# Side-chain replacements in a minibinder against ThiS

The target was the sulfur carrier protein ThiS from Actinomycetota.

Target sequence: MRVVLNGDDTQFDDGATVRNVIDALALPAEGRGVAVAVDAEVVPRGQWESTILQEGARVEVLRAIQGG

Starting binder sequence: EPLSEEDERLLRRMREIAAQGIEEAEEKAKESKDIAKKWLRRVIEILEEMAEEGSPKVRAIIERVLKIFRKMLEKLQ

Modelled complex:
Amino acid sequence: MRVVLNGDDTQFDDGATVRNVIDALALPAEGRGVAVAVDAEVVPRGQWESTILQEGARVEVLRAIQGG
Amino acid sequence: EPLSEEDERLLRRMREIAAQGIEEAEEKAKESKDIAKKWLRRVIEILEEMAEEGSPKVRAIIERVLKIFRKMLEKLQ
């Protein structure tokens, strides 16, 4: 399955979730200060594990300022 | 085609501002749609200025992030 992650074509298994994409970025397990949008719509943290990506989904992953 | 060091720094700053902007917008929307809309417009202005400073690749990336904020603002109508 092709996902456009932060503008880059990336391959994930069919049925991949937003959580799977976040884990692939090698971010701290907590995921604190991370915001995600799929096709320009924000996906709240509580929905990362239940949000299934479709072929060609555009995923933007953003980090908040730490300690600021 | 790697990004320059300046481009990477600009993108890192943009992503930090954007992530904070989304988090604050969600918090402010719990209080008032008007407060959240004003915040989103300000973040959009900042990001638009940063896009003008960036290379074409950086600008394209920031424009994708701008779509997120514009959609958030639209949903508060």

All structures and binding effects described here were predicted by computation, and none was measured.

## 1. Ala19Phe, Lys67Ser and Ile68Tyr

The binder carrying Ala19Phe, Lys67Ser and Ile68Tyr was predicted to lose much of its affinity. In the starting binder, Ala19 on helix 1 lay against target Leu62, Arg63 and Ala64. On helix 3, Lys67 touched target Ala40, and Ile68 rested on target Ala37, Ala40 and Glu60. The variant could not be placed reliably on the target. The aromatic rings may have crowded the interface, although no replacement was tested separately.

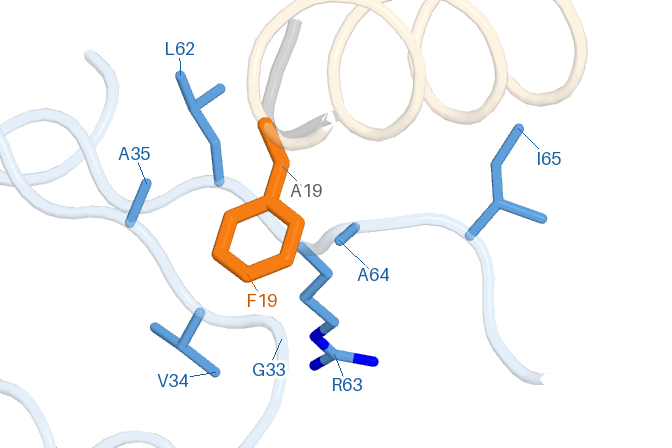
Ala19Phe overlaid on the parent pose near target Leu62, Arg63 and Ala64, with the old side chain in gray, the new one in orange and target residues in blue. These views use one predicted model apiece and draw its polar contacts as dashes; the description keeps to bonds found in a majority of the models.

## 2. Ile22Thr and Lys75Val

The predicted effect of Ile22Thr and Lys75Val on affinity was strongly detrimental. Binder Ile22 had contacted target Ala35 and Val42, while binder Lys75 formed a salt bridge with target Glu41. No dependable binding geometry emerged for the variant. Threonine would bring a hydroxyl to a nonpolar patch and valine cannot form an ion pair, so either change could have contributed.

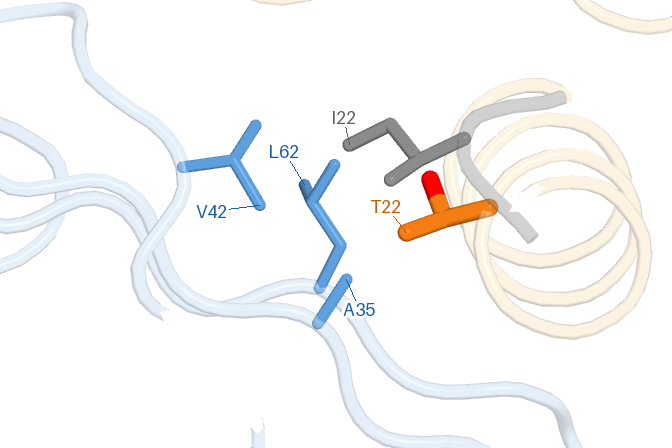
Ile22Thr beside target Ala35, Val42 and Leu62.

## 3. Lys71Glu

Against the target, the Lys71Glu variant was predicted to perform far worse than the parent sequence. Binder Lys71 had lain along target Ala40 and Glu41 and formed a salt bridge with the latter. The variant's position was uncertain, but reversing the charge probably turned that attraction into repulsion between carboxylates.

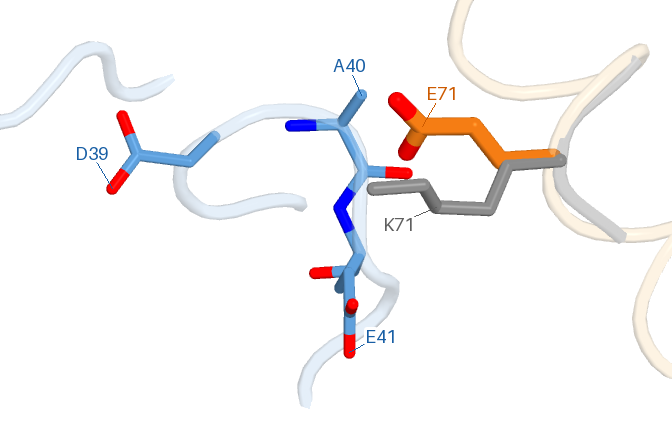
Lys71Glu overlaid on the parent pose near target Asp39, Ala40 and Glu41.

## 4. Arg64Met

With Arg64Met in place, the binder was expected to bind much more weakly. Arg64, on binder helix 3, had formed a salt bridge with target Glu60, and no convincing complex was obtained without it. Methionine is long and flexible but uncharged, which suggested that this position depended on the charged, hydrogen-bonding tip of arginine.

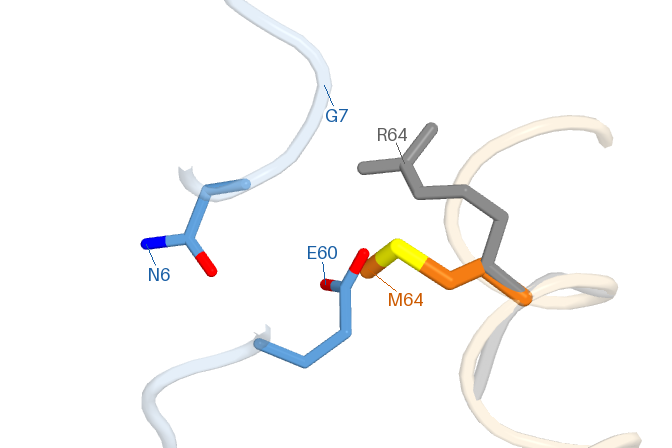
Arg64Met overlaid on the parent pose near target Asn6, Gly7 and Glu60.

## 5. Ile68Val

Following Ile68Val, the complex was predicted to be less stable. Binder Ile68 had been seated against target Ala37, Ala40 and Glu60, whereas the valine's contacts could not be assigned with confidence. Valine retains the branched, nonpolar character of isoleucine but is one carbon smaller, so it may have filled this site less completely.

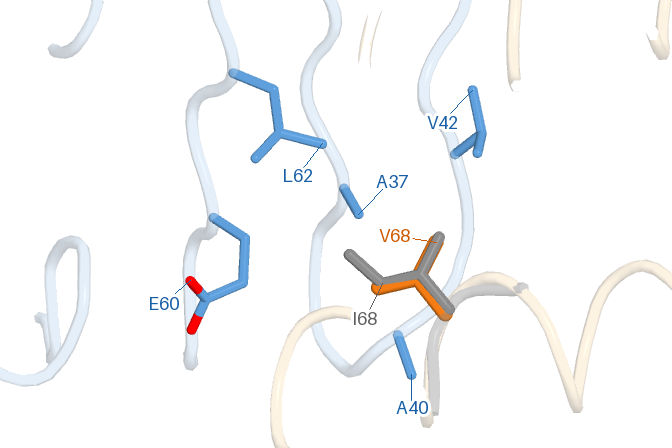
Ile68Val among target Ala37, Ala40, Val42, Glu60 and Leu62.

## 6. Ala19Leu

The Ala19Leu variant gained predicted affinity and became the parent sequence. Leucine preserved the alanine's contacts with target Leu62, Arg63 and Ala64 and also reached target Val34 and Ala35. Elsewhere, binder Arg15 and Ala18 eased away from target Leu62, and binder Ile22 lost its contact with target Ala35. Burying a larger nonpolar side chain against the target's strands apparently outweighed those losses.

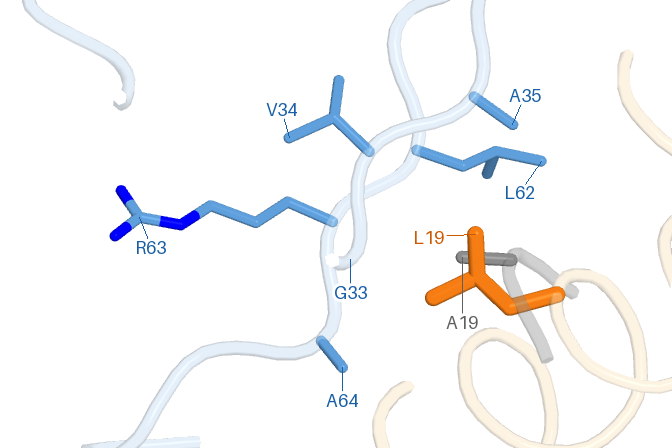
Ala19Leu beside target Val34, Ala35, Leu62, Arg63 and Ala64.

## 7. Arg15Lys and Ala18Val

Together, Arg15Lys and Ala18Val had a severely detrimental effect on computed affinity. In the parent sequence, these helix 1 residues only grazed the target, Arg15 at target Arg63 and Ala18 at target Leu62. The variant had no well-defined placement, and such light contacts did not explain so large a loss.

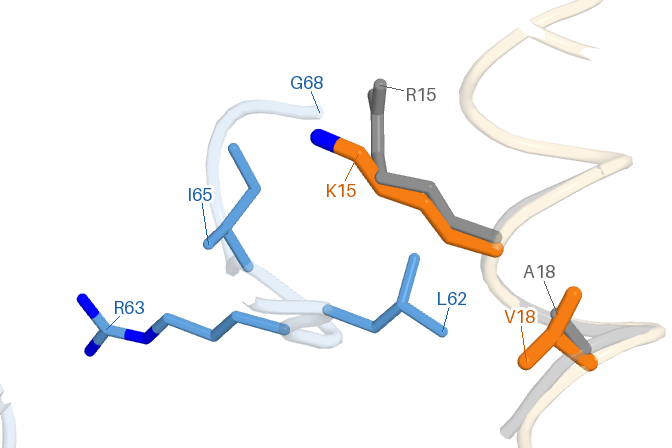
Arg15Lys and Ala18Val overlaid on the parent pose near target Leu62, Arg63 and Ile65.

## 8. Arg64Tyr and Ile68Leu

The variant with Arg64Tyr and Ile68Leu performed far worse than the parent sequence in the predictions. Binder Arg64 had lain against target Glu60, paired with its charge and donated a hydrogen bond to the backbone of target Asn6. Binder Ile68 had covered target Ala37, Ala40 and Glu60. No trustworthy arrangement was found for the variant. Loss of the salt bridge was a plausible cause, as in trial 4, though the different branching of leucine may also have mattered.

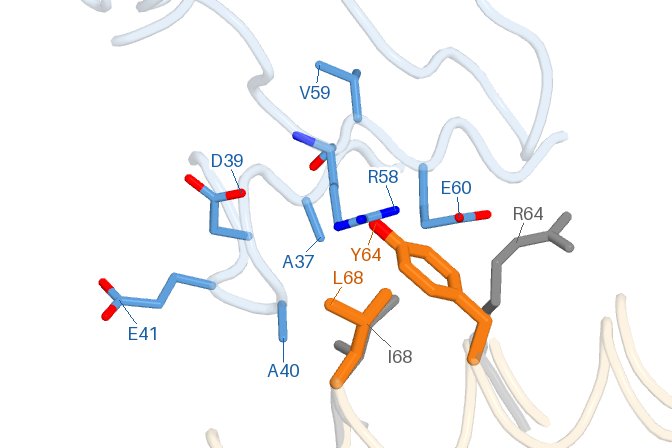
Arg64Tyr and Ile68Leu overlaid on the parent pose near target Ala37, Ala40 and Glu60.

## 9. Glu16Val and Trp39Leu

With Glu16Val and Trp39Leu in place, the binder was expected to bind better, and both joined Leu19 in the parent sequence. Binder Glu16 had made no persistent contact in the preceding design, whereas valine lightly brushed target Ala64. Position 39, on binder helix 2, did not engage the target with either side chain. A nonpolar neighbour may have suited target Ala64, or Leu39 may have acted through the binder's own fold, but the trial did not separate these possibilities.

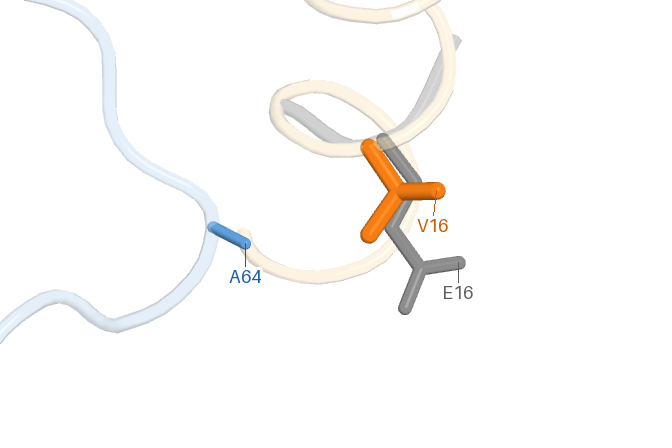
Glu16Val beside target Ala64.

## 10. Arg13Lys and Lys67Ala

Following Arg13Lys and Lys67Ala, the modelled complex was about as stable as before, and neither replacement was retained. Binder position 13 had no lasting target contact in either form, and Ala67 skimmed target Ala40 much as Lys67 had. The length and charge of Lys67 therefore seemed dispensable in this background.

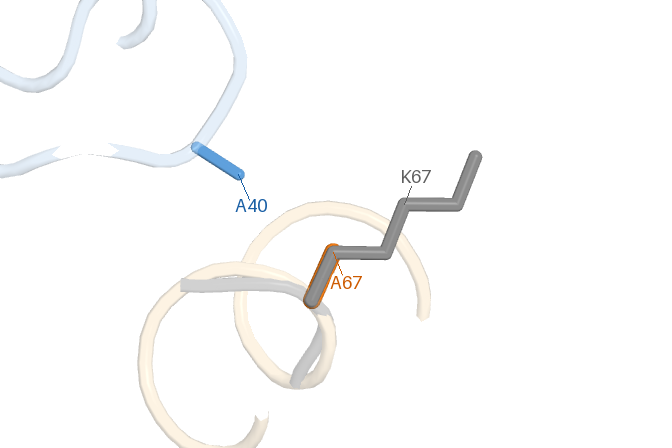
Lys67Ala beside target Ala40.

## 11. Ala18Ile and Ile68Lys

The binder carrying Ala18Ile and Ile68Lys suffered a large loss of predicted affinity. Binder Ala18 had been in marginal contact with target Leu62, while Ile68 sat against target Ala37, Ala40 and Glu60. The variant could not be positioned reliably. Despite the nearby target Glu60, lysine may have been poorly tolerated in a largely nonpolar site, and added bulk at binder position 18 was another possible cause.

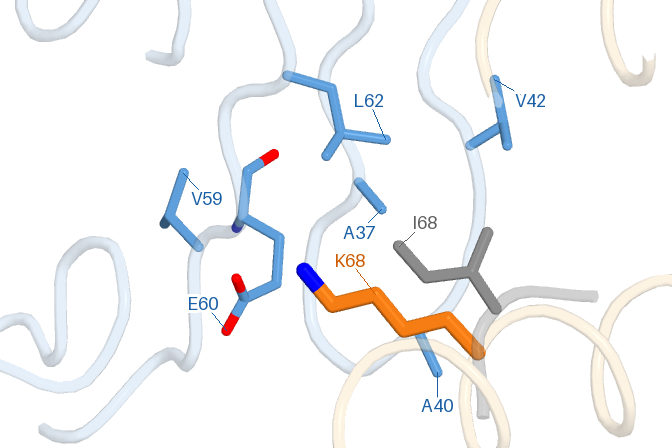
Ile68Lys overlaid on the parent pose among target Ala37, Ala40, Val42, Glu60 and Leu62.

## 12. Leu19Phe and Ile22Leu

The computed effect of Leu19Phe and Ile22Leu on affinity was strongly detrimental. In the parent sequence, Leu19 now spanned target Gly33, Val34, Ala35, Leu62, Arg63 and Ala64. Phenylalanine kept the rest of this patch but lost Leu62 and Arg63. Binder Leu22 still met target Val42, as isoleucine had, but binder Met72 no longer did. The altered shapes on helix 1 may thus have disturbed the seating of helix 3 as well.

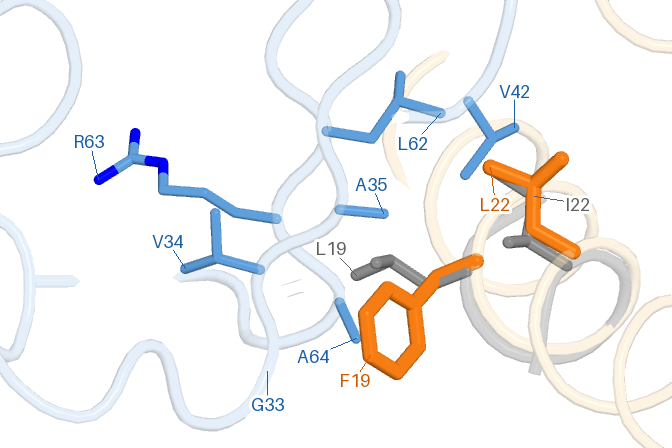
Leu19Phe and Ile22Leu near target Gly33, Val34, Ala35, Val42, Leu62 and Ala64.

## 13. Leu19Phe, Arg64Lys and Ile68Val

Against the target, the combination of Leu19Phe, Arg64Lys and Ile68Val was predicted to fare far worse than the parent sequence. It gave no credible bound structure from which to read new contacts. Lysine preserved the charge of binder Arg64 but may not have reached both target Glu60 and the Asn6 backbone. Its role remained unresolved, because Ile68Val had been unfavorable alone and Phe19 had accompanied earlier losses.

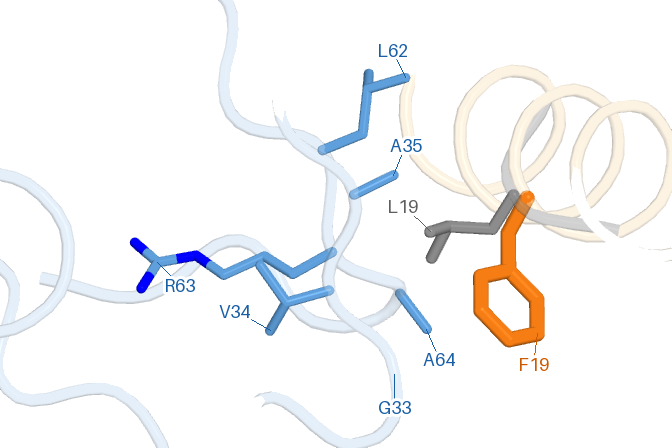
Leu19Phe overlaid on the parent pose near target Val34, Ala35, Leu62 and Ala64.

## 14. Arg15Glu, Val16Met and Arg64Leu

With Arg15Glu, Val16Met and Arg64Leu, much weaker binding was expected. In the parent sequence, Arg15 leaned on target Gln66, Val16 brushed target Ala64, and Arg64 engaged target Glu60 and Asn6. The variant's orientation was uncertain. Leucine could supply neither the salt bridge nor the side-chain hydrogen bond of Arg64, which offered a likely explanation without excluding the helix 1 replacements.

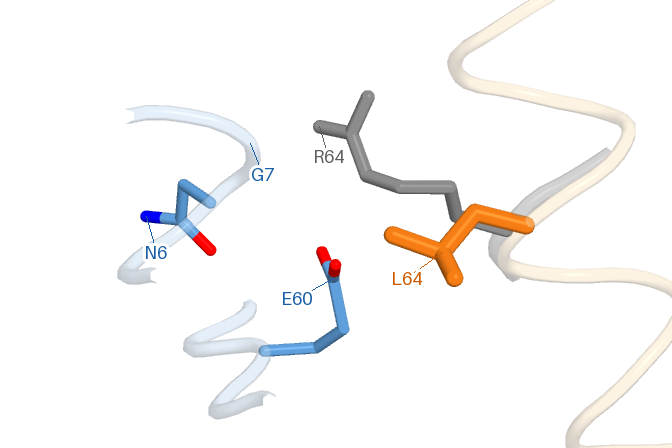
Arg64Leu overlaid on the parent pose near target Asn6, Gly7 and Glu60.

## 15. Arg15Glu, Leu19Ile and Val65Thr

Following Arg15Glu, Leu19Ile and Val65Thr, the complex was computed to be less stable. Binder Ile19 retained contact with target Leu62, Arg63 and Ala64 but gave up target Gly33, Val34 and Ala35. Binder residue 15 shifted from target Gln66 to Arg63, and Thr65, like valine, only just met target Leu62. The isoleucine's shape or a hydroxyl beside the target leucine could have been unfavorable, but neither effect was isolated.

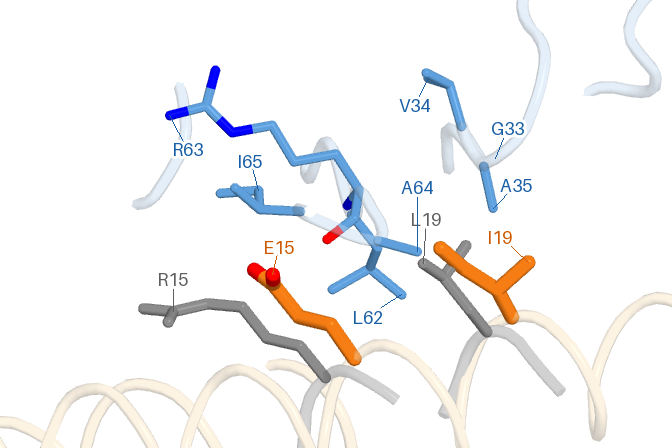
Leu19Ile and Arg15Glu near target Gly33, Val34, Ala35, Leu62, Arg63 and Ala64.

## 16. Gln20Asn

The Gln20Asn variant lost predicted affinity. Neither side chain at this position on binder helix 1 made sustained contact with the target, so the contacts did not account for the result. Asparagine generally favors helices less than glutamine does and may have weakened the turn bearing Leu19.

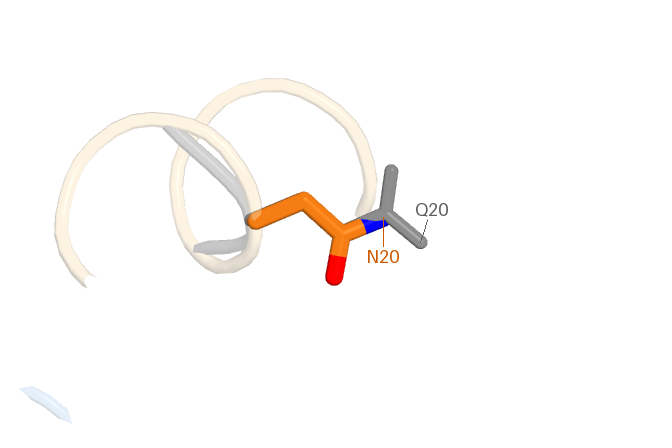
Gln20Asn, with no target residue close enough to be drawn.

## 17. Glu1Ser, Arg9Glu and Leu19Val

The predicted effect of Glu1Ser, Arg9Glu and Leu19Val on affinity was strongly beneficial, and all three were retained. Binder positions 1 and 9 had no stable target contact before or after. Val19 lay against target Gly33, Leu62 and Ala64, relinquishing Val34, Ala35 and Arg63. Meanwhile, binder Val16 settled onto target Ala64 and binder Val65 onto target Leu62. The smaller residue at position 19 may have let its neighbours approach more closely, although the charge changes at positions 1 and 9 could also have contributed.

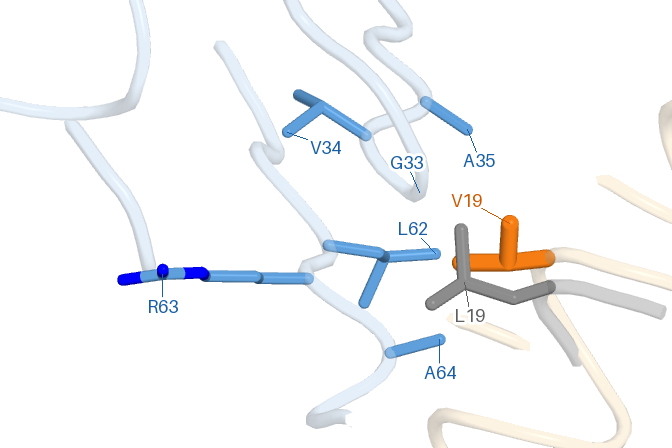
Leu19Val beside target Gly33, Leu62 and Ala64.

## The final design

Trial 17 gave the best design overall, with the sequence: SPLSEEDEELLRRMRVIAVQGIEEAEEKAKESKDIAKKLLRRVIEILEEMAEEGSPKVRAIIERVLKIFRKMLEKLQ

It differed from the starting binder by Glu1Ser, Arg9Glu, Glu16Val, Ala19Val and Trp39Leu. Its predicted binding was far better than at the start, and its interface was modelled with confidence.

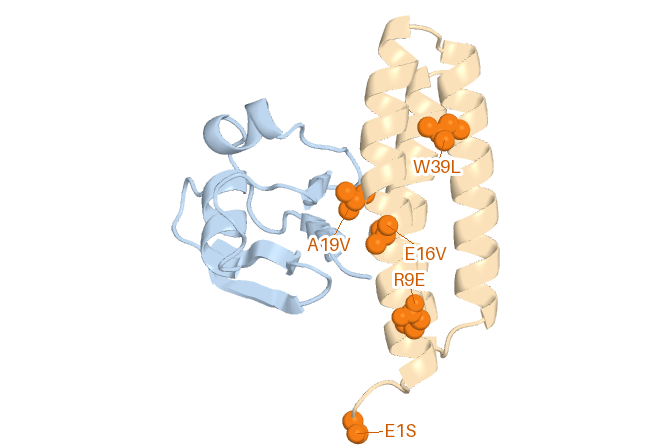
The whole final complex, with the target in pale blue, the binder in pale orange and side chains that differ from the start as orange spheres.

## What the predictions favored against ThiS

On binder helix 1, the predictions favored small to medium aliphatic side chains: Val16 against target Ala64, Val19 against target Gly33, Leu62 and Ala64, and Ile22 against target Val42. At position 19, leucine improved on alanine by itself, whereas valine was favored, and isoleucine disfavored, only alongside other replacements.

On helix 3, they favored a nonpolar strip bordered by positive charges. Binder Val65 met target Leu62, Met72 met target Val42, and Ile68 fitted against target Ala37, Ala40 and Glu60. Binder Arg64 engaged target Glu60 and the Asn6 backbone, while Lys71 and Lys75 paired with target Glu41.

Single replacements in the binder argued against removing the charge at position 64, reversing it at 71, shortening Ile68 or placing asparagine at 20. Combined replacements argued less directly against phenylalanine at 19, larger residues at 18, and changes to Ile22 or Lys75. Overall, the predictions favored a compact hydrophobic face on the target's strands, with basic side chains reaching target Glu41 and Glu60.